# Minibinder mutants against a Bacteroidota cupin

The target is a Cupin 2 conserved barrel domain protein from Bacteroidota. Its binding site combines a strand near the N-terminus with a neighbouring helical surface.

Target sequence: MKPSEIINLGNGLEIHFCLDAADTNAQFTLFKCVIHPNAKVPAAHYHDNFDETLYGLKGSLTLSVDDQVVQLGPGDHYFIKRGRVHSFYNNTDETVEILAYANPGVFTSNYFKDILGIISAAGPPDMARLKEVMLQYGLVPVAN

Starting minibinder, 68 residues: MARRFTAAEIEALVAASREILREQYPSDDPELVAARPYPMEGRDPDERLAVVLRADDALWIFIYRRPR

Modelled complex:
Amino acid sequence: MKPSEIINLGNGLEIHFCLDAADTNAQFTLFKCVIHPNAKVPAAHYHDNFDETLYGLKGSLTLSVDDQVVQLGPGDHYFIKRGRVHSFYNNTDETVEILAYANPGVFTSNYFKDILGIISAAGPPDMARLKEVMLQYGLVPVAN
Amino acid sequence: MARRFTAAEIEALVAASREILREQYPSDDPELVAARPYPMEGRDPDERLAVVLRADDALWIFIYRRPR
């Protein structure tokens, strides 16, 4: 069993990356998101080249997909077809854990490592670089 | 080409990484697996360092930008 890679983004969001593209012949990637209370979360975006399935493990995630808001609790699932604008947040005082399955295997752990490499620098994050990395991995941010 | 991380800089970042891990996820002595350049597309390949620590059957990833 190969070890998971844990990327701590430092703002209450941890990514436990379980299966990367190399592990699945680029068919999918699999990671767990650990979302602490008051975590800062990504801006609303959509994926242009992969779908994402969420499976609730612990706590209740508030998930917004296009115009709908749902709660994803333990055992619940939600399929986010590419092109659907989504965002998520933990508005509870408990830790939320979800499993994320992304197909095909183009959304890799390197996305989160690249993001960490940008936000770990002192001072405000370089927003232009963040957008460049998002677009490189098929994430298209949507203005509020 | 920008300069590489010095041995002293690497040692300090490994120590900082251990402290972060100890504070959030206590472990007796995480094993240093790697401290190596982390290249990003369109950036100087020596600008960033990945520090990889093994604890509890997981690899904990830390990425640092070299100070100027």

Every structure here, and every verdict on whether a mutation helps or harms binding, is computed rather than measured. Each mutant is built on the baseline, the best design up to that point, and compared with it. All mutations are in the binder.

At the start, the binder's third strand pairs with the backbone of target Ser4 and Ile6. Its second strand and the loop before it face the target helix around Asp114 and Gly117.

## The second and third strands and adjoining loops

The first mutant is p.Arg48Tyr, which is predicted to bind far more weakly than the baseline. Arg48, on the binder's second strand, rests against target Gly117 and hydrogen bonds to its backbone. Losing that bond may matter here, but the mutant has no reliable placement on the target to confirm it.

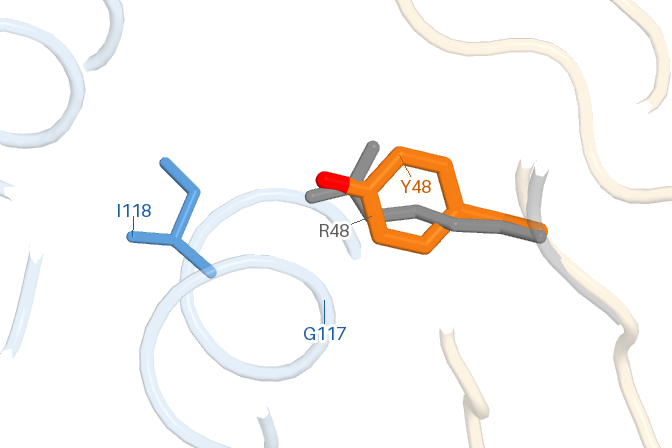
p.Arg48Tyr overlaid on the baseline pose, with the old side chain gray, the new one orange, and target Gly117 and Ile118 blue. In every panel, a dashed line is a polar contact in that particular model; the discussion ignores those that don't recur across predictions.

With p.Ala58Trp, the binder is expected to bind much less tightly. Binder Ala58 touches target Ile6 beside the paired strands. The mutant's binding mode is uncertain, but an indole in place of a methyl group plausibly crowds the pairing.

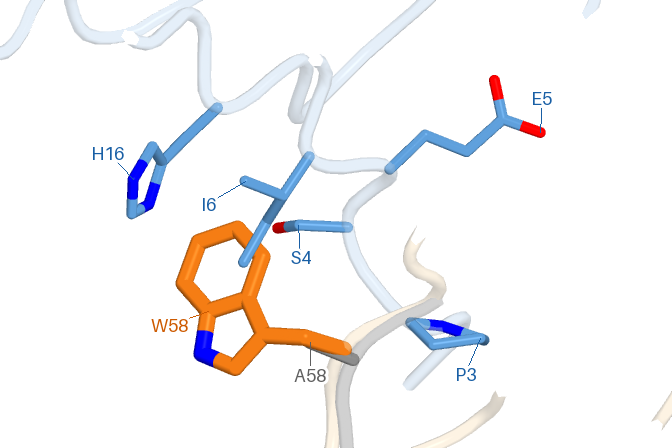
p.Ala58Trp overlaid on the baseline pose, near target Pro3 to Ile6 and His16.

Assessed against the target, p.Met40Tyr shows a large predicted loss in affinity. Met40 reaches from a binder loop to target Asp114 and Ile118. No dependable complex emerges with tyrosine, whose rigid ring may fit this surface less well than flexible methionine.

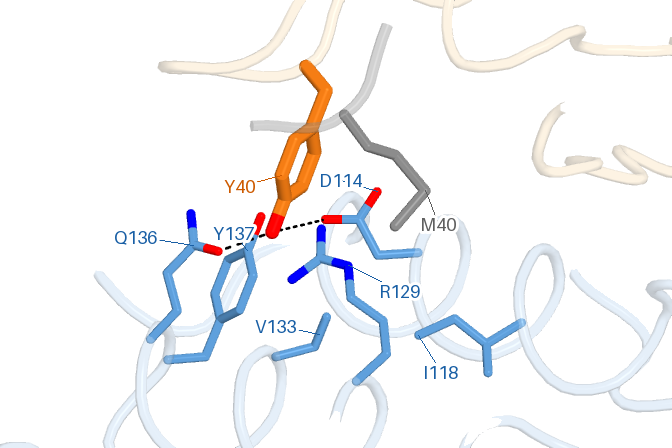
p.Met40Tyr with nearby target residues, including Asp114, Ile118 and Arg129.

The affinity of p.Asp57Thr is estimated to be higher than the baseline's. Both side chains at this loop position only graze target Pro3 and Ser4, so the contacts do not explain the gain. Thr57 is carried forward in the new baseline.

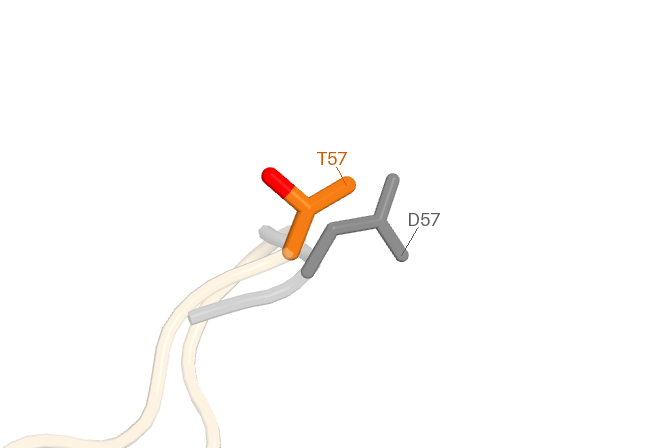
p.Asp57Thr, with no target residue close enough to be drawn.

p.Arg48Glu is predicted to leave the binder holding the target much less tightly. Glutamate is shorter than arginine and cannot donate the hydrogen bond to the backbone of target Gly117. That is a possible cause, although the model gives no trustworthy view of the new contacts.

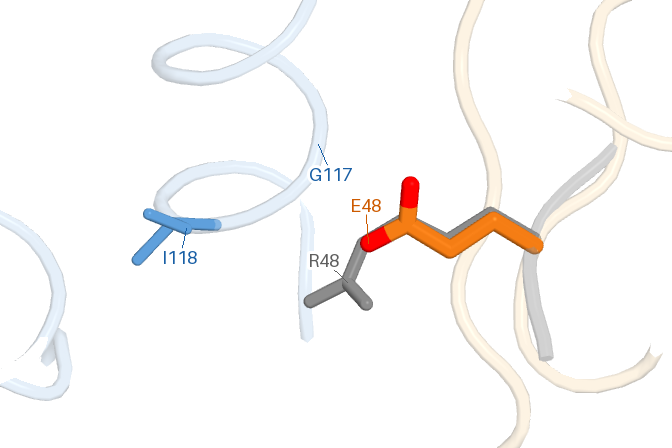
p.Arg48Glu overlaid on the baseline pose, beside target Gly117 and Ile118.

Against the target, the p.Met40Asn form performs far worse than the baseline in the calculations. Its position on the target is unresolved. Short, polar asparagine is probably a poor substitute for methionine against the nonpolar side chain of target Ile118.

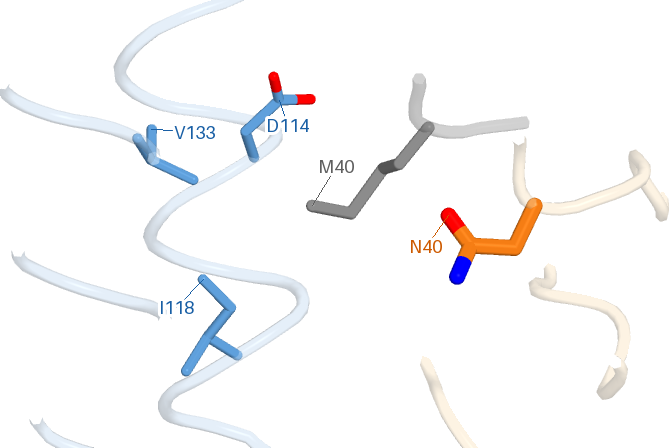
p.Met40Asn overlaid on the baseline pose, near target Asp114, Ile118 and Val133.

Next is p.Arg65Phe, predicted to bind far more weakly than the baseline. Arg65, on the binder's third strand, leans on target Ala121. Phenylalanine gives up both the charge and the flexible reach, and without a credible complex it is unclear which matters.

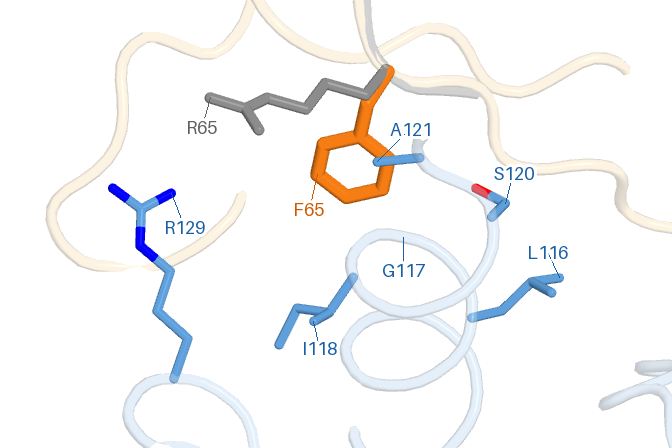
p.Arg65Phe overlaid on the baseline pose, with target residues including Ser120, Ala121 and Arg129.

## Facing target Lys113 and Asp114

With p.Ala50Glu, the binder is expected to bind more tightly. Ala50, on the binder's second strand, has no consistent contact with the target, whereas the longer, negatively charged glutamate forms a salt bridge with target Lys113.

The loop's contacts change too. Binder Tyr38 gains a hydrogen bond to the backbone of target Asn110, and binder Glu41 settles against target Asp114. Binder Arg43 loses its contact with target Arg129, separating two positive charges. The salt bridge is the most direct explanation for the gain, though these shifts may contribute. Glu50 joins Thr57 in the baseline.

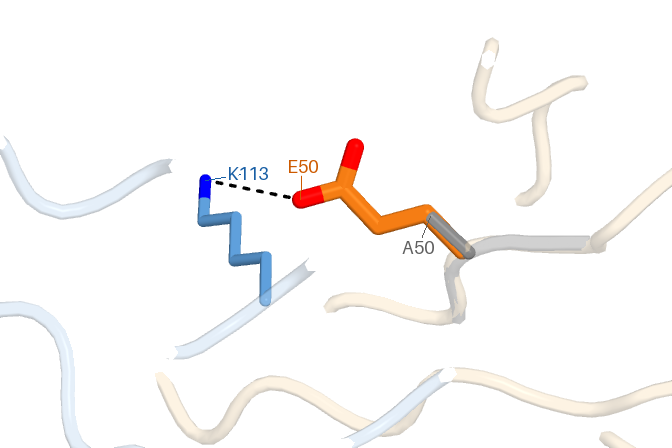
p.Ala50Glu beside target Lys113.

For p.Glu41Val, the calculation gives a large loss in affinity. Binder Glu41 lies against target Asp114 and Gln136 and hydrogen bonds to the latter. The mutant cannot be placed with confidence, but valine's short, nonpolar side chain could not make that bond, and its branching may strain the loop.

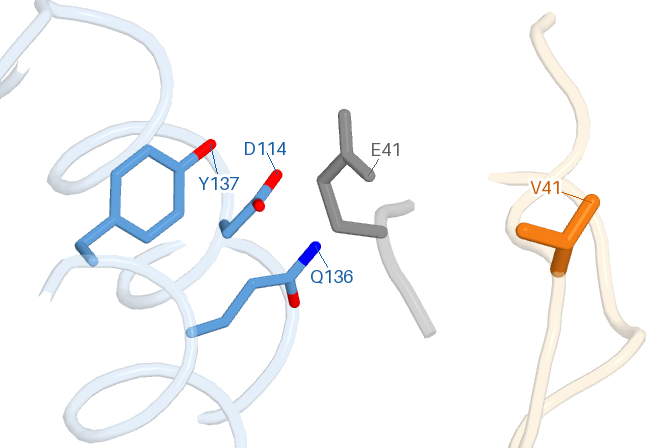
p.Glu41Val overlaid on the baseline pose, near target Asp114, Gln136 and Tyr137.

On this background, the affinity of p.Met40Tyr is estimated to be lower than the baseline's. Methionine now touches target Asp114, Gly117 and Ile118, while tyrosine keeps only Asp114. Binder Glu41 also comes off target Asp114, and binder Arg48 loses both its packing and its hydrogen bond at target Gly117. The ring seems to disturb its neighbours as well as fitting poorly itself.

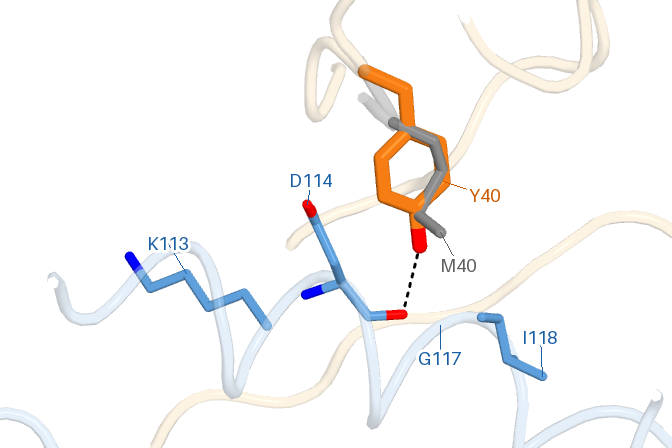
p.Met40Tyr with target Lys113, Asp114, Gly117 and Ile118.

## Along the paired strand

p.Ala58Ile probably leaves the binder much less tightly bound, according to the model. No convincing complex forms once isoleucine replaces the methyl group next to target Ile6. Taken with the tryptophan result, this suggests that there is little spare room here, even for a hydrophobic side chain.

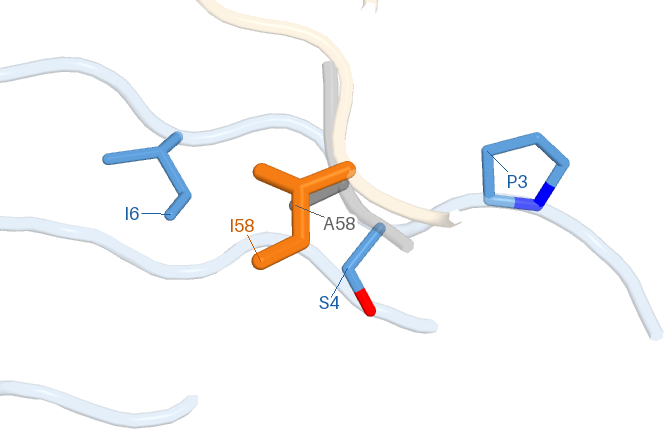
p.Ala58Ile beside target Pro3, Ser4 and Ile6.

The p.Ile63Lys form is predicted to perform far worse against the target than the baseline. Binder Ile63 nestles against target Lys113, Leu116 and Gly117, and its backbone hydrogen bonds to target Ser120. The new contacts are uncertain, but lysine would likely bring a positive charge into a largely nonpolar patch, close to the like charge of target Lys113.

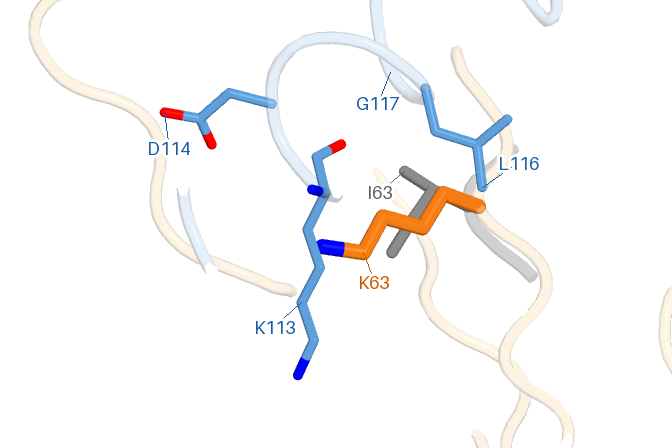
p.Ile63Lys overlaid on the baseline pose, near target Lys113, Asp114, Leu116 and Gly117.

## The loop and strands against the target helix

Evaluated with Glu50 present, p.Met40Asn is predicted to bind more weakly than the baseline. Asparagine makes no lasting contact where methionine spans target Asp114, Gly117 and Ile118. Binder Tyr38 also loses its hydrogen bond to target Asn110, and binder Glu41 its contact with target Asp114. Methionine's length and nonpolar surface appear to help seat the whole loop.

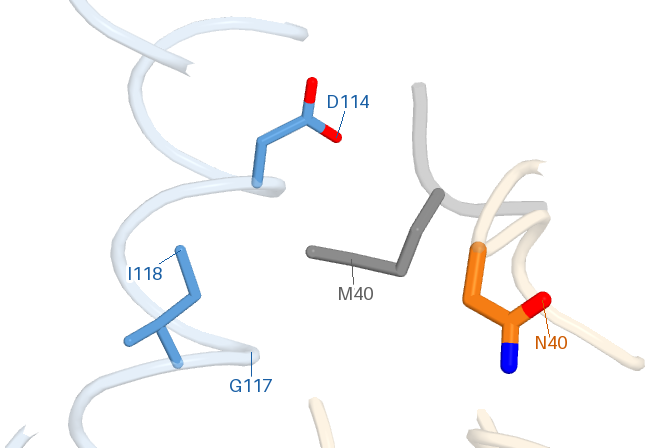
p.Met40Asn with target Asp114, Gly117 and Ile118.

With p.Glu41Gln, binding is expected to be far weaker. Glutamine is about the size of glutamate and could in principle still hydrogen bond to target Gln136, yet no reliable complex results. Both valine and glutamine remove the negative charge, so the carboxylate itself may be what counts.

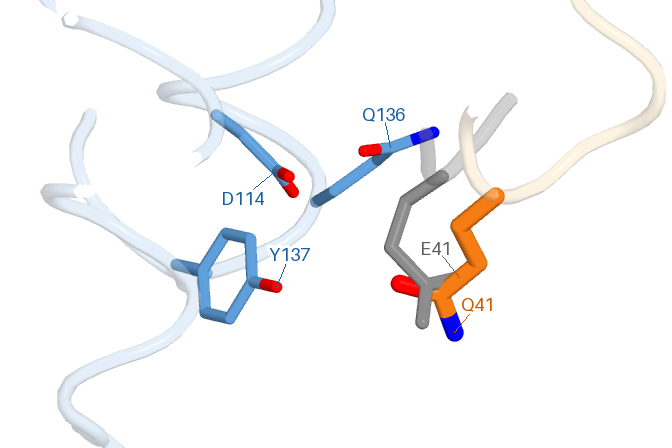
p.Glu41Gln near target Asp114, Gln136 and Tyr137.

Modelled against the target, p.Ile61Asn shows a large drop in affinity. Binder Ile61 pairs backbone to backbone with target Ile6 and touches target Glu5, Ile7 and Lys113, linking the strand and helix parts of the site. The mutant's placement is unclear. Asparagine could still offer the same backbone bond, which points to lost hydrophobic packing as the cause.

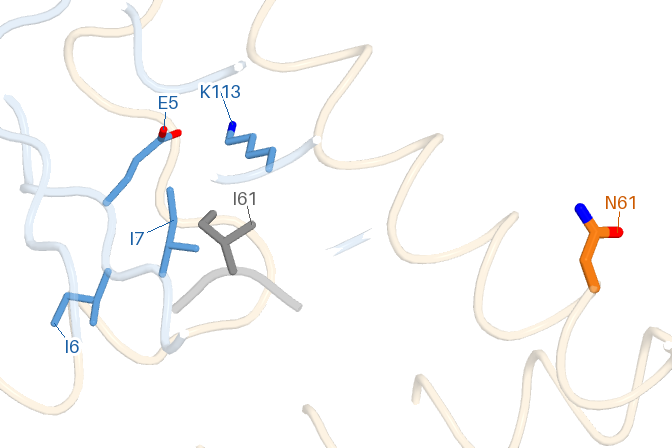
p.Ile61Asn overlaid on the baseline pose, with target Glu5, Ile6, Ile7 and Lys113.

In the binder carrying Glu50 and Thr57, the affinity of p.Arg48Tyr is estimated to be far higher than the baseline's. Tyrosine keeps the contact with target Gly117 without arginine's hydrogen bond. Glycine leaves the helix backbone exposed, and a flat aromatic ring may cover it well. Binder Glu41 loses its contact with target Asp114, and binder Arg43 returns to target Arg129 despite their like charges. Tyr48 is kept.

The same mutation fares very badly in the starting design, so its benefit appears to depend on binder Glu50, Thr57 or both. Glu50 lies on the same strand and could anchor it through the salt bridge, making arginine's hydrogen bond dispensable, but no mutant isolates that effect.

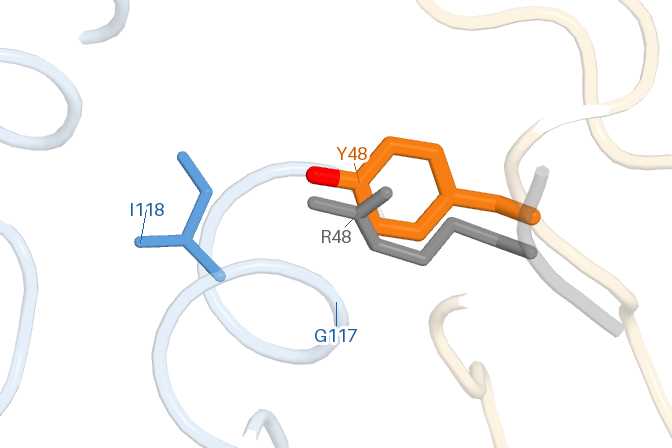
p.Arg48Tyr beside target Gly117 and Ile118.

## The whole interface

The best design is p.Arg48Tyr + p.Ala50Glu + p.Asp57Thr. It is predicted to bind far better than the starting design, and its interface is modelled with confidence.

Final sequence: MARRFTAAEIEALVAASREILREQYPSDDPELVAARPYPMEGRDPDEYLEVVLRADTALWIFIYRRPR

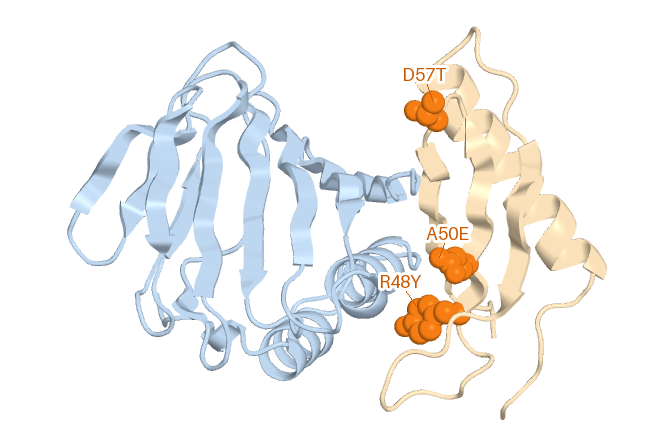
The final complex, with the target pale blue, the binder pale orange and the side chains that differ from the start as orange spheres.

The predictions favor a binder strand that pairs with target Ser4 and Ile6 through the backbones of binder Leu59 and Ile61. Along it, they prefer small Ala58, hydrophobic Ile61 and Ile63, and long, charged Arg65. Threonine ranks above aspartate at binder position 57, for no evident structural reason.

Against the helix, they favor binder Glu50 opposite target Lys113 and flexible, nonpolar binder Met40 over target Asp114 and Ile118. Binder Tyr38, never varied, adds hydrogen bonds to target Asn110 and Asp114. Over target Gly117, binder position 48 does best as tyrosine once Glu50 and Thr57 are present, while arginine is preferred in the earlier backgrounds. Glutamate is preferred at binder position 41 where tested, although it is not among the final model's main contacts.

The binder changes that the predictions advise avoiding are bulk at 58, polar or charged side chains at 61 and 63, a ring or short amide at 40, a neutral residue at 41, glutamate at 48 and phenylalanine at 65.